Student: A lone histidine sits among the acidic and hydrophobic residues of this site on Schistosoma gelsolin. The target is: MSFNIFHHQSQTLAGGCASGFNHVKPNEYRPRLLLFHSVDRKNMELIEVPFSRRSLDSTDVFILDMGTEAYQWNGRGCTKEEKFKASQFLQQLESDRNGRCKTEVTDEDGSEEHKKFISLLPDVAIEKKVEQKIGKKVIYRVSDESGKMEISLVCENALPKASLTENDVYLIDSGQSLFVYIGVKCSRREKLDALSHAHDYLQKTDHPFAPITVVSNNRKSKELDKLLE

The starting nanobody is: EVQLVESGGGLVQTGDSLRLSCAASGSTKDIYAMAWFRQAPGKQRELVARVLRSGIALYADFAKVRFTISRDTAKQTVYLQMSSLRPEDTAVYYCAVTTPEGRYWGQGTQVTVSS

Folding the sequences together gives this model.
């Protein structure tokens, strides 16, 4: 998937955040099978798994993405939260593809819809070890210093504490969690819009369900403190 | 709550193999995943591999060729088979499980690989 949520105001960094709408991967024409895996009671992650019926598990929710068609499959024992998050993801796929993606939802219940879903997956042994994707560490600056809101890349592959100034808002992505750092001197508009920017950013990453923690002078995070260099 | 007991660490030579084991006990019916992490001196703890409830195993790039994770669901035990060990694999290896309440950690087992 290529994503480019900061077209205008970050054009010196135009490739750094989102290059093309593909997309690091979503508009490639290969089918993919996605697992919605729970991290805890409230949080989950999205994992691409081997394209095979043998990847399916009754306790989880899966999405089969064929490009112009996408299917949600609810395992018999999945949770309501998993179903809900998966349906939000399907809506986002349709929206990102300008309505050119037909979506369907089915349950593991022996229905014709269930059988159709299964028939789209080969029944082959899972032989290849799956690589755990490690999200990149990045810091973005959110600032209206120029007179309009701009979001620009500050750092990749590291989280240096010195990159954070008190005048702005920063989006600090550890690859697993997003922190919204609100500088004590940031503008009111930057402060008010910070969470919206955080959500918009995450939707365009490979970890759209990462937890968001707001950090400020009055609201500190031990987790962030351990991550900053 | 989940308790984790690790075993199998030790001192070995370059090229050797080791098998780490970790048994989970307590409230184990809702384990979402079991994993191995490692922490070398002066470095941050990093994922080695994890195995999901479905049996799908995910590996860090450095572990993909030489290490194999597996799970015995009946015993709620996770294993890490390490082969072709190198000095840079020297670390404390930690077992972890993911549950609805969050992640639980073992106390770690030392693996030392000498030249």
């Amino acid at each position: 998937m290529s994503f480019n949520i900061f077209h205008h105001q970050s054009q010196t960094l135009a490739g750094g955040c989102a290059s093309g709408f593909n997309h690091v991967k979503p508009n490639e024409y290969r089918p993919r099978l996605l697992l919605f895996h729970s991290v805890d009671r409230k949080n989950m992650e999205l994992i691409e798994v081997p394209f095979s019926r043998r990847s399916l598990d009754s306790t989880d929710v899966f999405i089969l993405d064929m490009g112009t068609e996408a299917y949600q499959w609810n395992g018999r024992g999945c949770t309501k939260e998993e179903k809900f998050k998966a349906s939000q993801f399907l809506q986002q796929l349709e929206s990102d593809r300008n309505g050119r993606c037909k979506t369907e939802v089915t349950d593991e219940d022996g229905s014709e819809e269930h059988k159709k879903f299964i028939s789209l997956l080969p029944d082959v042994a899972i032989e290849k070890k799956v690589e755990q994707k490690i999200g990149k560490k990045v810091i973005y600056r959110v600032s209206d210093e120029s007179g309009k809101m701009e979001i620009s890349l500050v750092c990749e592959n590291a989280l240096p504490k010195a990159s954070l100034t008190e005048n702005d808002v920063y989006l600090i992505d550890s690859g697993q969690s997003l922190f919204v750092y609100i500088g004590v001197k940031c503008s009111r508009r930057e402060k008010l819009d910070a969470l919206s920017h955080a959500h918009d950013y995450l939707q365009k990453t490979d970890h759209p369900f990462a937890p968001i923690t707001v950090v400020s002078n009055n609201r500190k995070s031990k987790e962030l403190d351990k991550l900053l260099e | 709550e989940v308790q984790l007991v690790e075993s199998g660490g030790g001192l070995v030579q370059t090229g050797d193999s080791l098998r780490l084991s970790c048994a989970a006990s307590g409230s184990t019916k809702d384990i979402y995943a079991m994993a191995w992490f490692r922490q070398a001196p002066g470095k941050q703890r990093e994922l080695v591999a994890r195995v999901l409830r479905s049996g799908i195993a995910l590996y860090a790039d450095f572990a993909k060729v030489r290490f194999t994770i597996s799970r015995d669901t009946a015993k709620q035990t996770v294993y890490l088979q390490m082969s072709s060990l190198r000095p840079e694999d020297t670390a404390v290896y930690y077992c972890a499980v993911t549950t609805p309440e969050g992640r639980y950690w073992g106390q770690g087992t030392q693996v030392t690989v000498s030249s």

How are candidates judged?

Tutor: Every structure and binding verdict here is computed, not measured. Each candidate faces the current lead, initially the starting nanobody. Numbering is sequential along each chain, not an antibody scheme.

Student: Can L58Q, in CDR2, out-bind the current lead?

Tutor: No, it is predicted to fall far short. Leu58 rests against the target's Ile47, Val130 and Gln132. Glutamine probably suits that largely greasy patch poorly, and no reliable pose emerges.

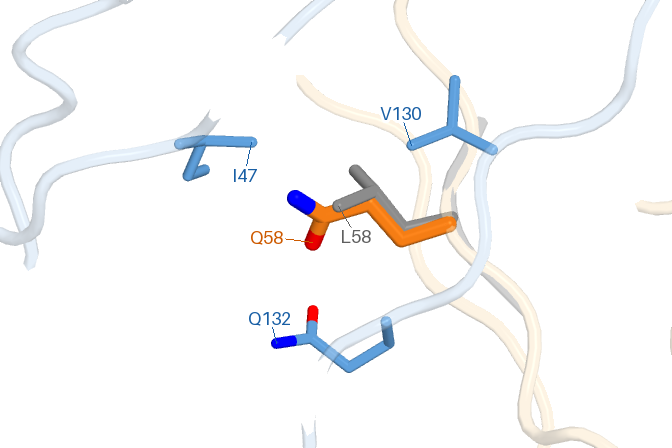
L58Q overlaid on the earlier pose near Ile47, Val130 and Gln132, with the old side chain gray, the new orange and target residues blue. Only one of the repeated predictions is pictured each time, with dashes for its possible hydrogen bonds; the text counts only contacts that most of the models share.

Student: Does P100D/E101S, in CDR3, outperform the lead?

Tutor: No, it underperforms badly in the prediction. Pro100 packs against target Arg41 and shares a backbone hydrogen bond with it, while Glu101 supplies a salt bridge. Docking becomes uncertain, and either substitution could be responsible.

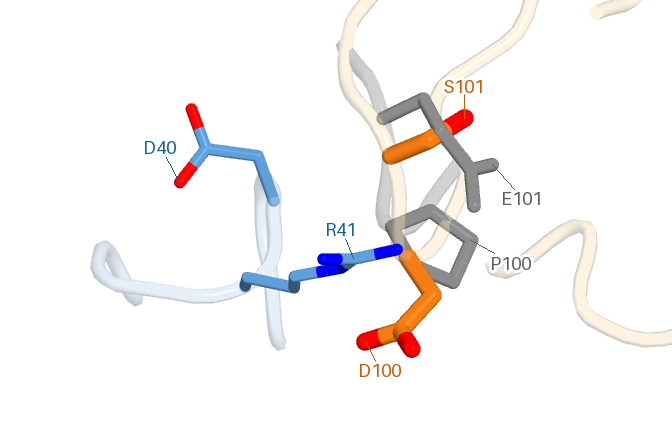
P100D/E101S beside target Asp40 and Arg41.

Student: True or false: P100A alone changes binding very little.

Tutor: False; predicted binding deteriorates sharply, with no settled pose. Alanine could still make the backbone bond, so proline's packing or rigidity may be what matters.

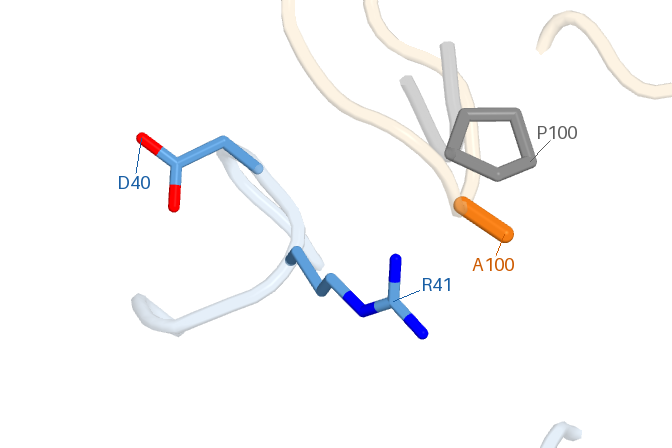
P100A beside target Asp40 and Arg41.

Student: Does the binder attach better after P100Y?

Tutor: No, it is expected to attach far less well. Tyrosine could stack against target Arg41, yet no convincing complex forms. Extra surface apparently cannot replace proline's ring.

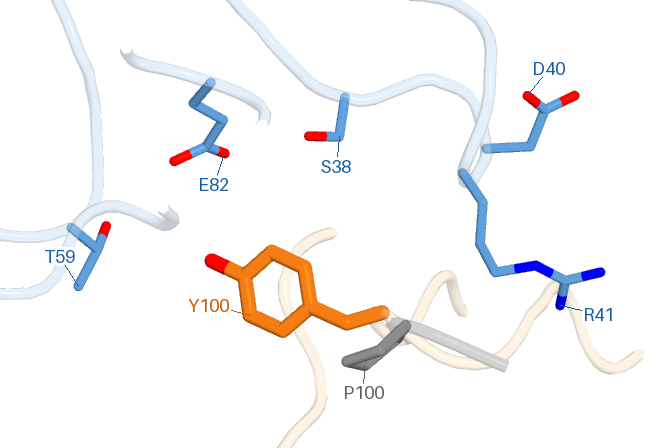
P100Y with target Ser38, Asp40, Arg41, Thr59 and Glu82.

Student: Is Y32S/P100E neutral for binding?

Tutor: No, it is modelled as highly detrimental, leaving the pose unresolved. Serine removes the CDR1 ring lying against target Ser38, Val39 and Asp40, though losing the proline might suffice.

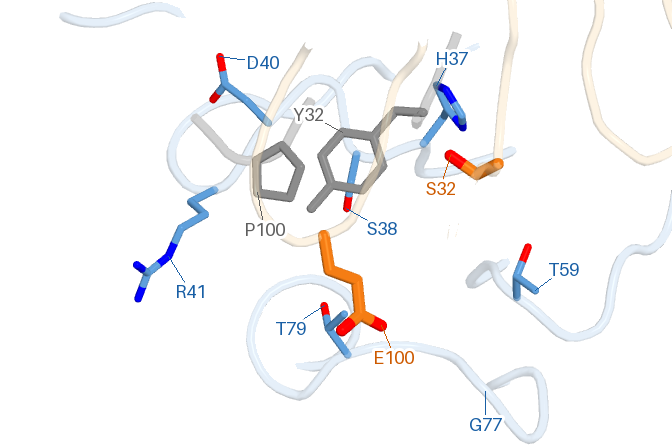
Y32S/P100E amid target residues including Ser38, Asp40 and Arg41.

Student: Can I56N/T99Y out-bind the lead?

Tutor: No, it falls far short in the prediction, without a dependable pose. Ile56 in CDR2 contacts target Val49, while Thr99 in CDR3 grazes Val39 and Asp40. Lost hydrophobic packing or added bulk could be the cause.

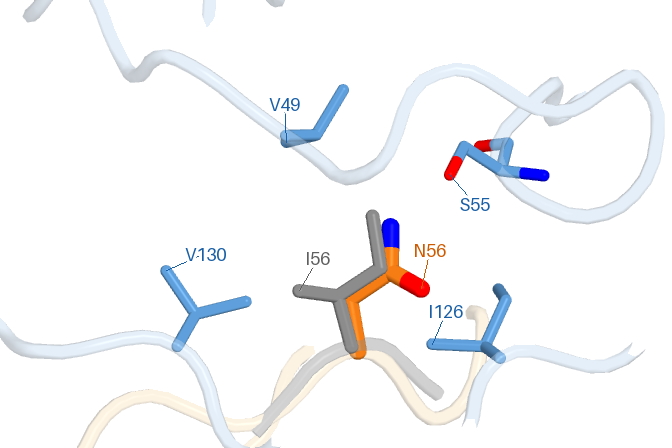
I56N on the earlier pose, near target Val49, Ser55, Ile126 and Val130.

Student: Is it fair to say R53H outperforms the lead?

Tutor: No, its computed binding is much worse, and its placement uncertain. Arg53 in CDR2 packs against target Thr59 and hydrogen-bonds to it. Histidine, shorter and mostly uncharged, may not reach.

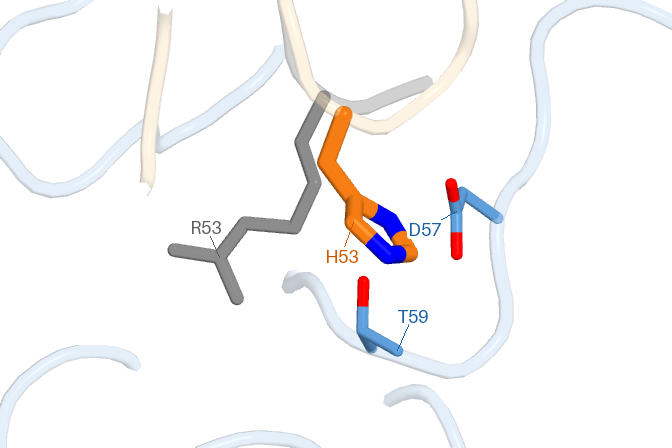
R53H beside target Asp57 and Thr59.

Student: True or false: G102D makes little difference.

Tutor: False; modelled binding deteriorates steeply, with no clear docking. Gly102 in CDR3 only brushes target Asp40. Aspartate could repel that acid, or restrict a loop that needs glycine's freedom.

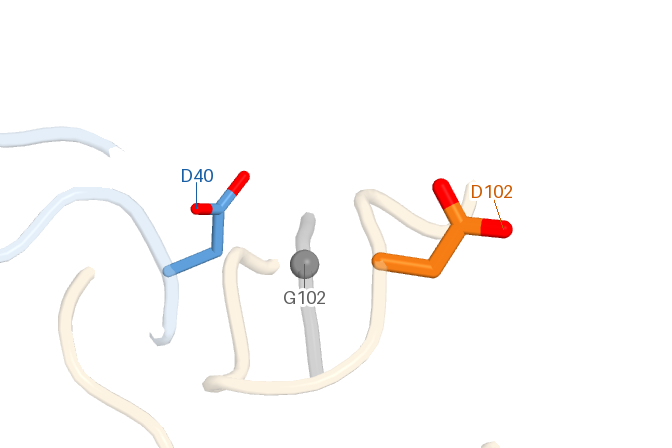
G102D beside target Asp40.

Student: Does R53M/Y59I attach better?

Tutor: No, predicted attachment is far weaker, with no trustworthy pose. Methionine cannot reproduce arginine's hydrogen bond to target Thr59. The binder's Tyr59 leans on target Lys129 and pairs its backbone with Val130 and Gln132, which isoleucine might disturb. The effects cannot be separated.

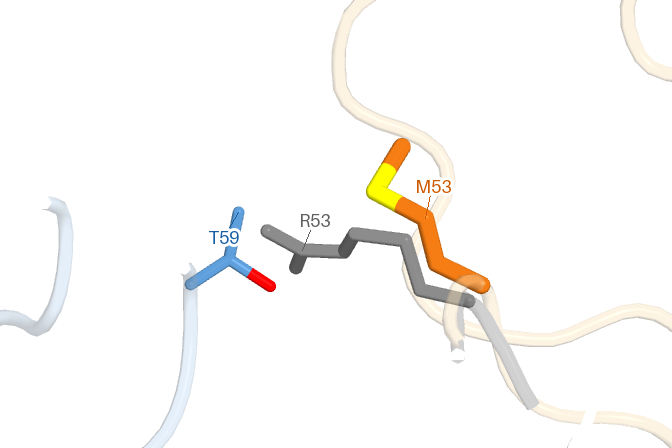
R53M on the earlier pose, beside target Thr59.

Student: Is R50L/L58F, in CDR2, neutral?

Tutor: No, it is predicted to be very harmful, and docking is unresolved. Leucine cannot keep Arg50's salt bridge to target Glu45 or its hydrogen bond to Gln132. Phenylalanine may also crowd the patch Leu58 covers.

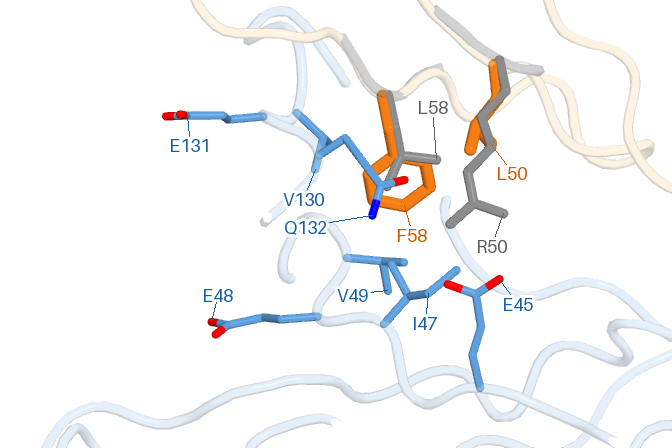
R50L/L58F on the earlier pose, with target residues including Glu45, Ile47, Val130 and Gln132.

Student: Can L52R/T99L out-bind the lead?

Tutor: No, it is expected to fall far short. Leu52 in CDR2 lies against the target's histidine, His37, where a long charged side chain may fit poorly. Thr99's light contacts are also at stake, and without a credible pose the cause stays open.

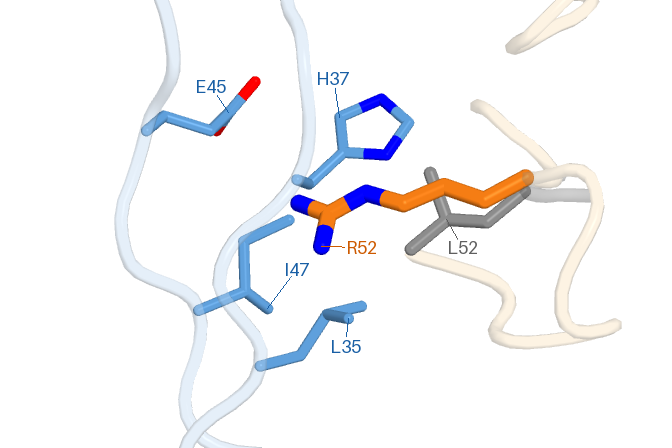
L52R on the earlier pose, near target Leu35, His37, Glu45 and Ile47.

Student: Does P100T outperform the lead?

Tutor: No, it underperforms heavily in the model. Like alanine and tyrosine, threonine yields no firm pose, suggesting that proline shapes the loop meeting target Arg41. The starting nanobody remains the current lead.

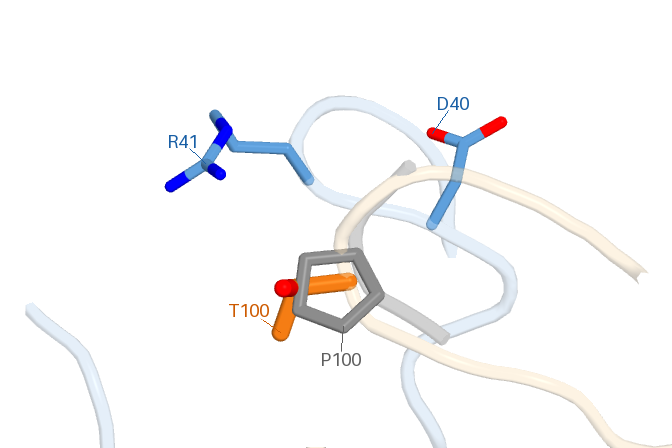
P100T on the earlier pose, beside target Asp40 and Arg41.

Student: True or false: Y32K/E101S changes binding very little.

Tutor: False; predicted binding improves, making this the current lead. The pose shifts. Whereas Tyr32 touched target residues 38 to 40, Lys32 forms salt bridges with Asp60 and Glu82, packs against His37 and Thr59, and hydrogen-bonds to Thr59's backbone. Ser101 gives up the salt bridge and only skims target Asp40 and Arg41. The binder's Gln44, Arg50 and Leu52 gain packing against Leu227, Ile47 and Leu35, respectively. Lysine meeting two acids is a plausible explanation, but neither substitution appears alone.

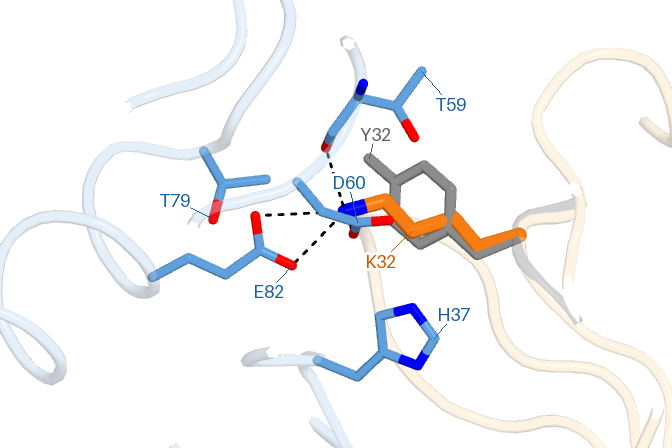
Y32K with the old binder laid onto the new pose, near target His37, Thr59, Asp60 and Glu82.

Student: Does the binder attach better after adding A57L?

Tutor: Yes, it is predicted to attach better, and becomes the current lead. This CDR2 position keeps its backbone hydrogen bond with target Val130, while the binder's Lys64 gains packing against Lys129. Leucine adds no contact itself, so the contacts don't fully explain the gain.

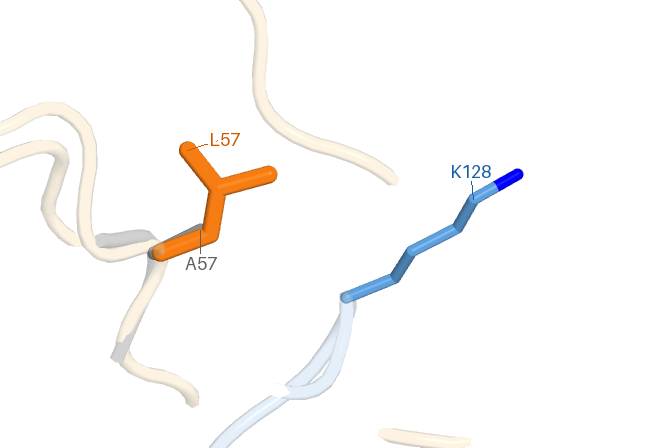
A57L beside target Lys128.

Student: Is I56E neutral?

Tutor: No, it is computed to be strongly detrimental, so isoleucine stays. In the current lead, Ile56 nestles against target Pro50, Ser55 and Ile126. Glutamate holds no consistent contact and the binder docks differently, probably because burying a charge there is costly.

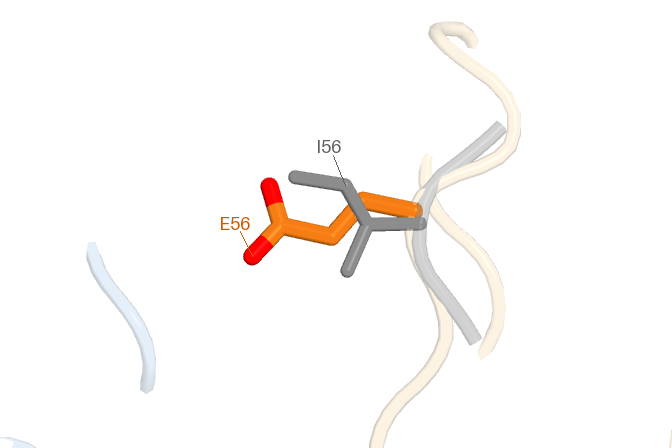
I56E with the old binder laid onto the new pose and no target residue near enough to draw.

Student: Can A33S, in CDR1, out-bind the current lead?

Tutor: Yes, the prediction says it can, and the substitution is kept. Ala33 scarcely reaches target His37, whereas serine hydrogen-bonds to it. That small hydroxyl seems to outweigh Lys32's lost packing against target Thr59.

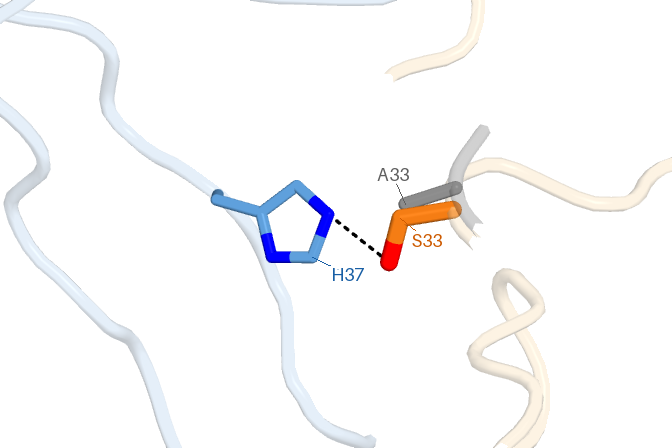
A33S beside target His37.

Student: Which design is best overall?

Tutor: The one carrying Y32K/A33S/A57L/E101S, which has a confidently modelled interface and far better predicted binding than the start: EVQLVESGGGLVQTGDSLRLSCAASGSTKDIKSMAWFRQAPGKQRELVARVLRSGILLYADFAKVRFTISRDTAKQTVYLQMSSLRPEDTAVYYCAVTTPSGRYWGQGTQVTVSS

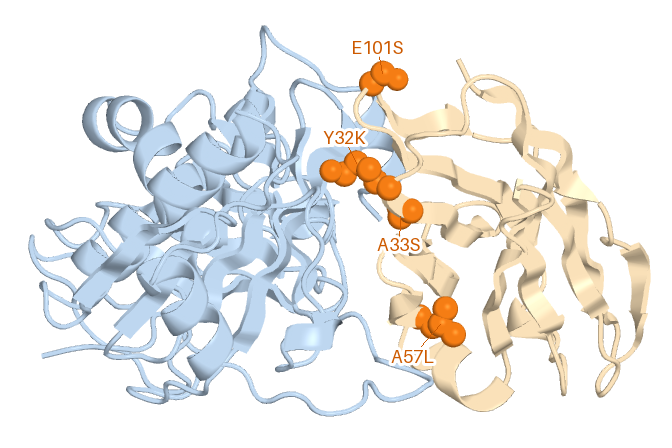
The final complex, with the target pale blue, the binder pale orange and the changed side chains as orange spheres.

Student: So what does this target want from a binder?

Tutor: The predictions favor positive side chains facing its acids: Lys32 at Asp60 and Glu82, Arg50 and Arg103 at Glu45, and Arg53 at Asp57. They favor a small hydrogen-bonding residue at binder position 33 for His37. Hydrophobic Leu52, Ile56 and Leu58 cover the target around Leu35, Ile126 and Val130, while the binder's Leu57 and Tyr59 pair backbones with the loop holding Val130. Framework residues, including Gln44, Leu47 and Lys64, extend the interface.

They disfavor glutamine at binder position 58, histidine at 53, and acids at 56 or 102. They also favor keeping Pro100, although that evidence comes from the starting nanobody, before the pose shifts.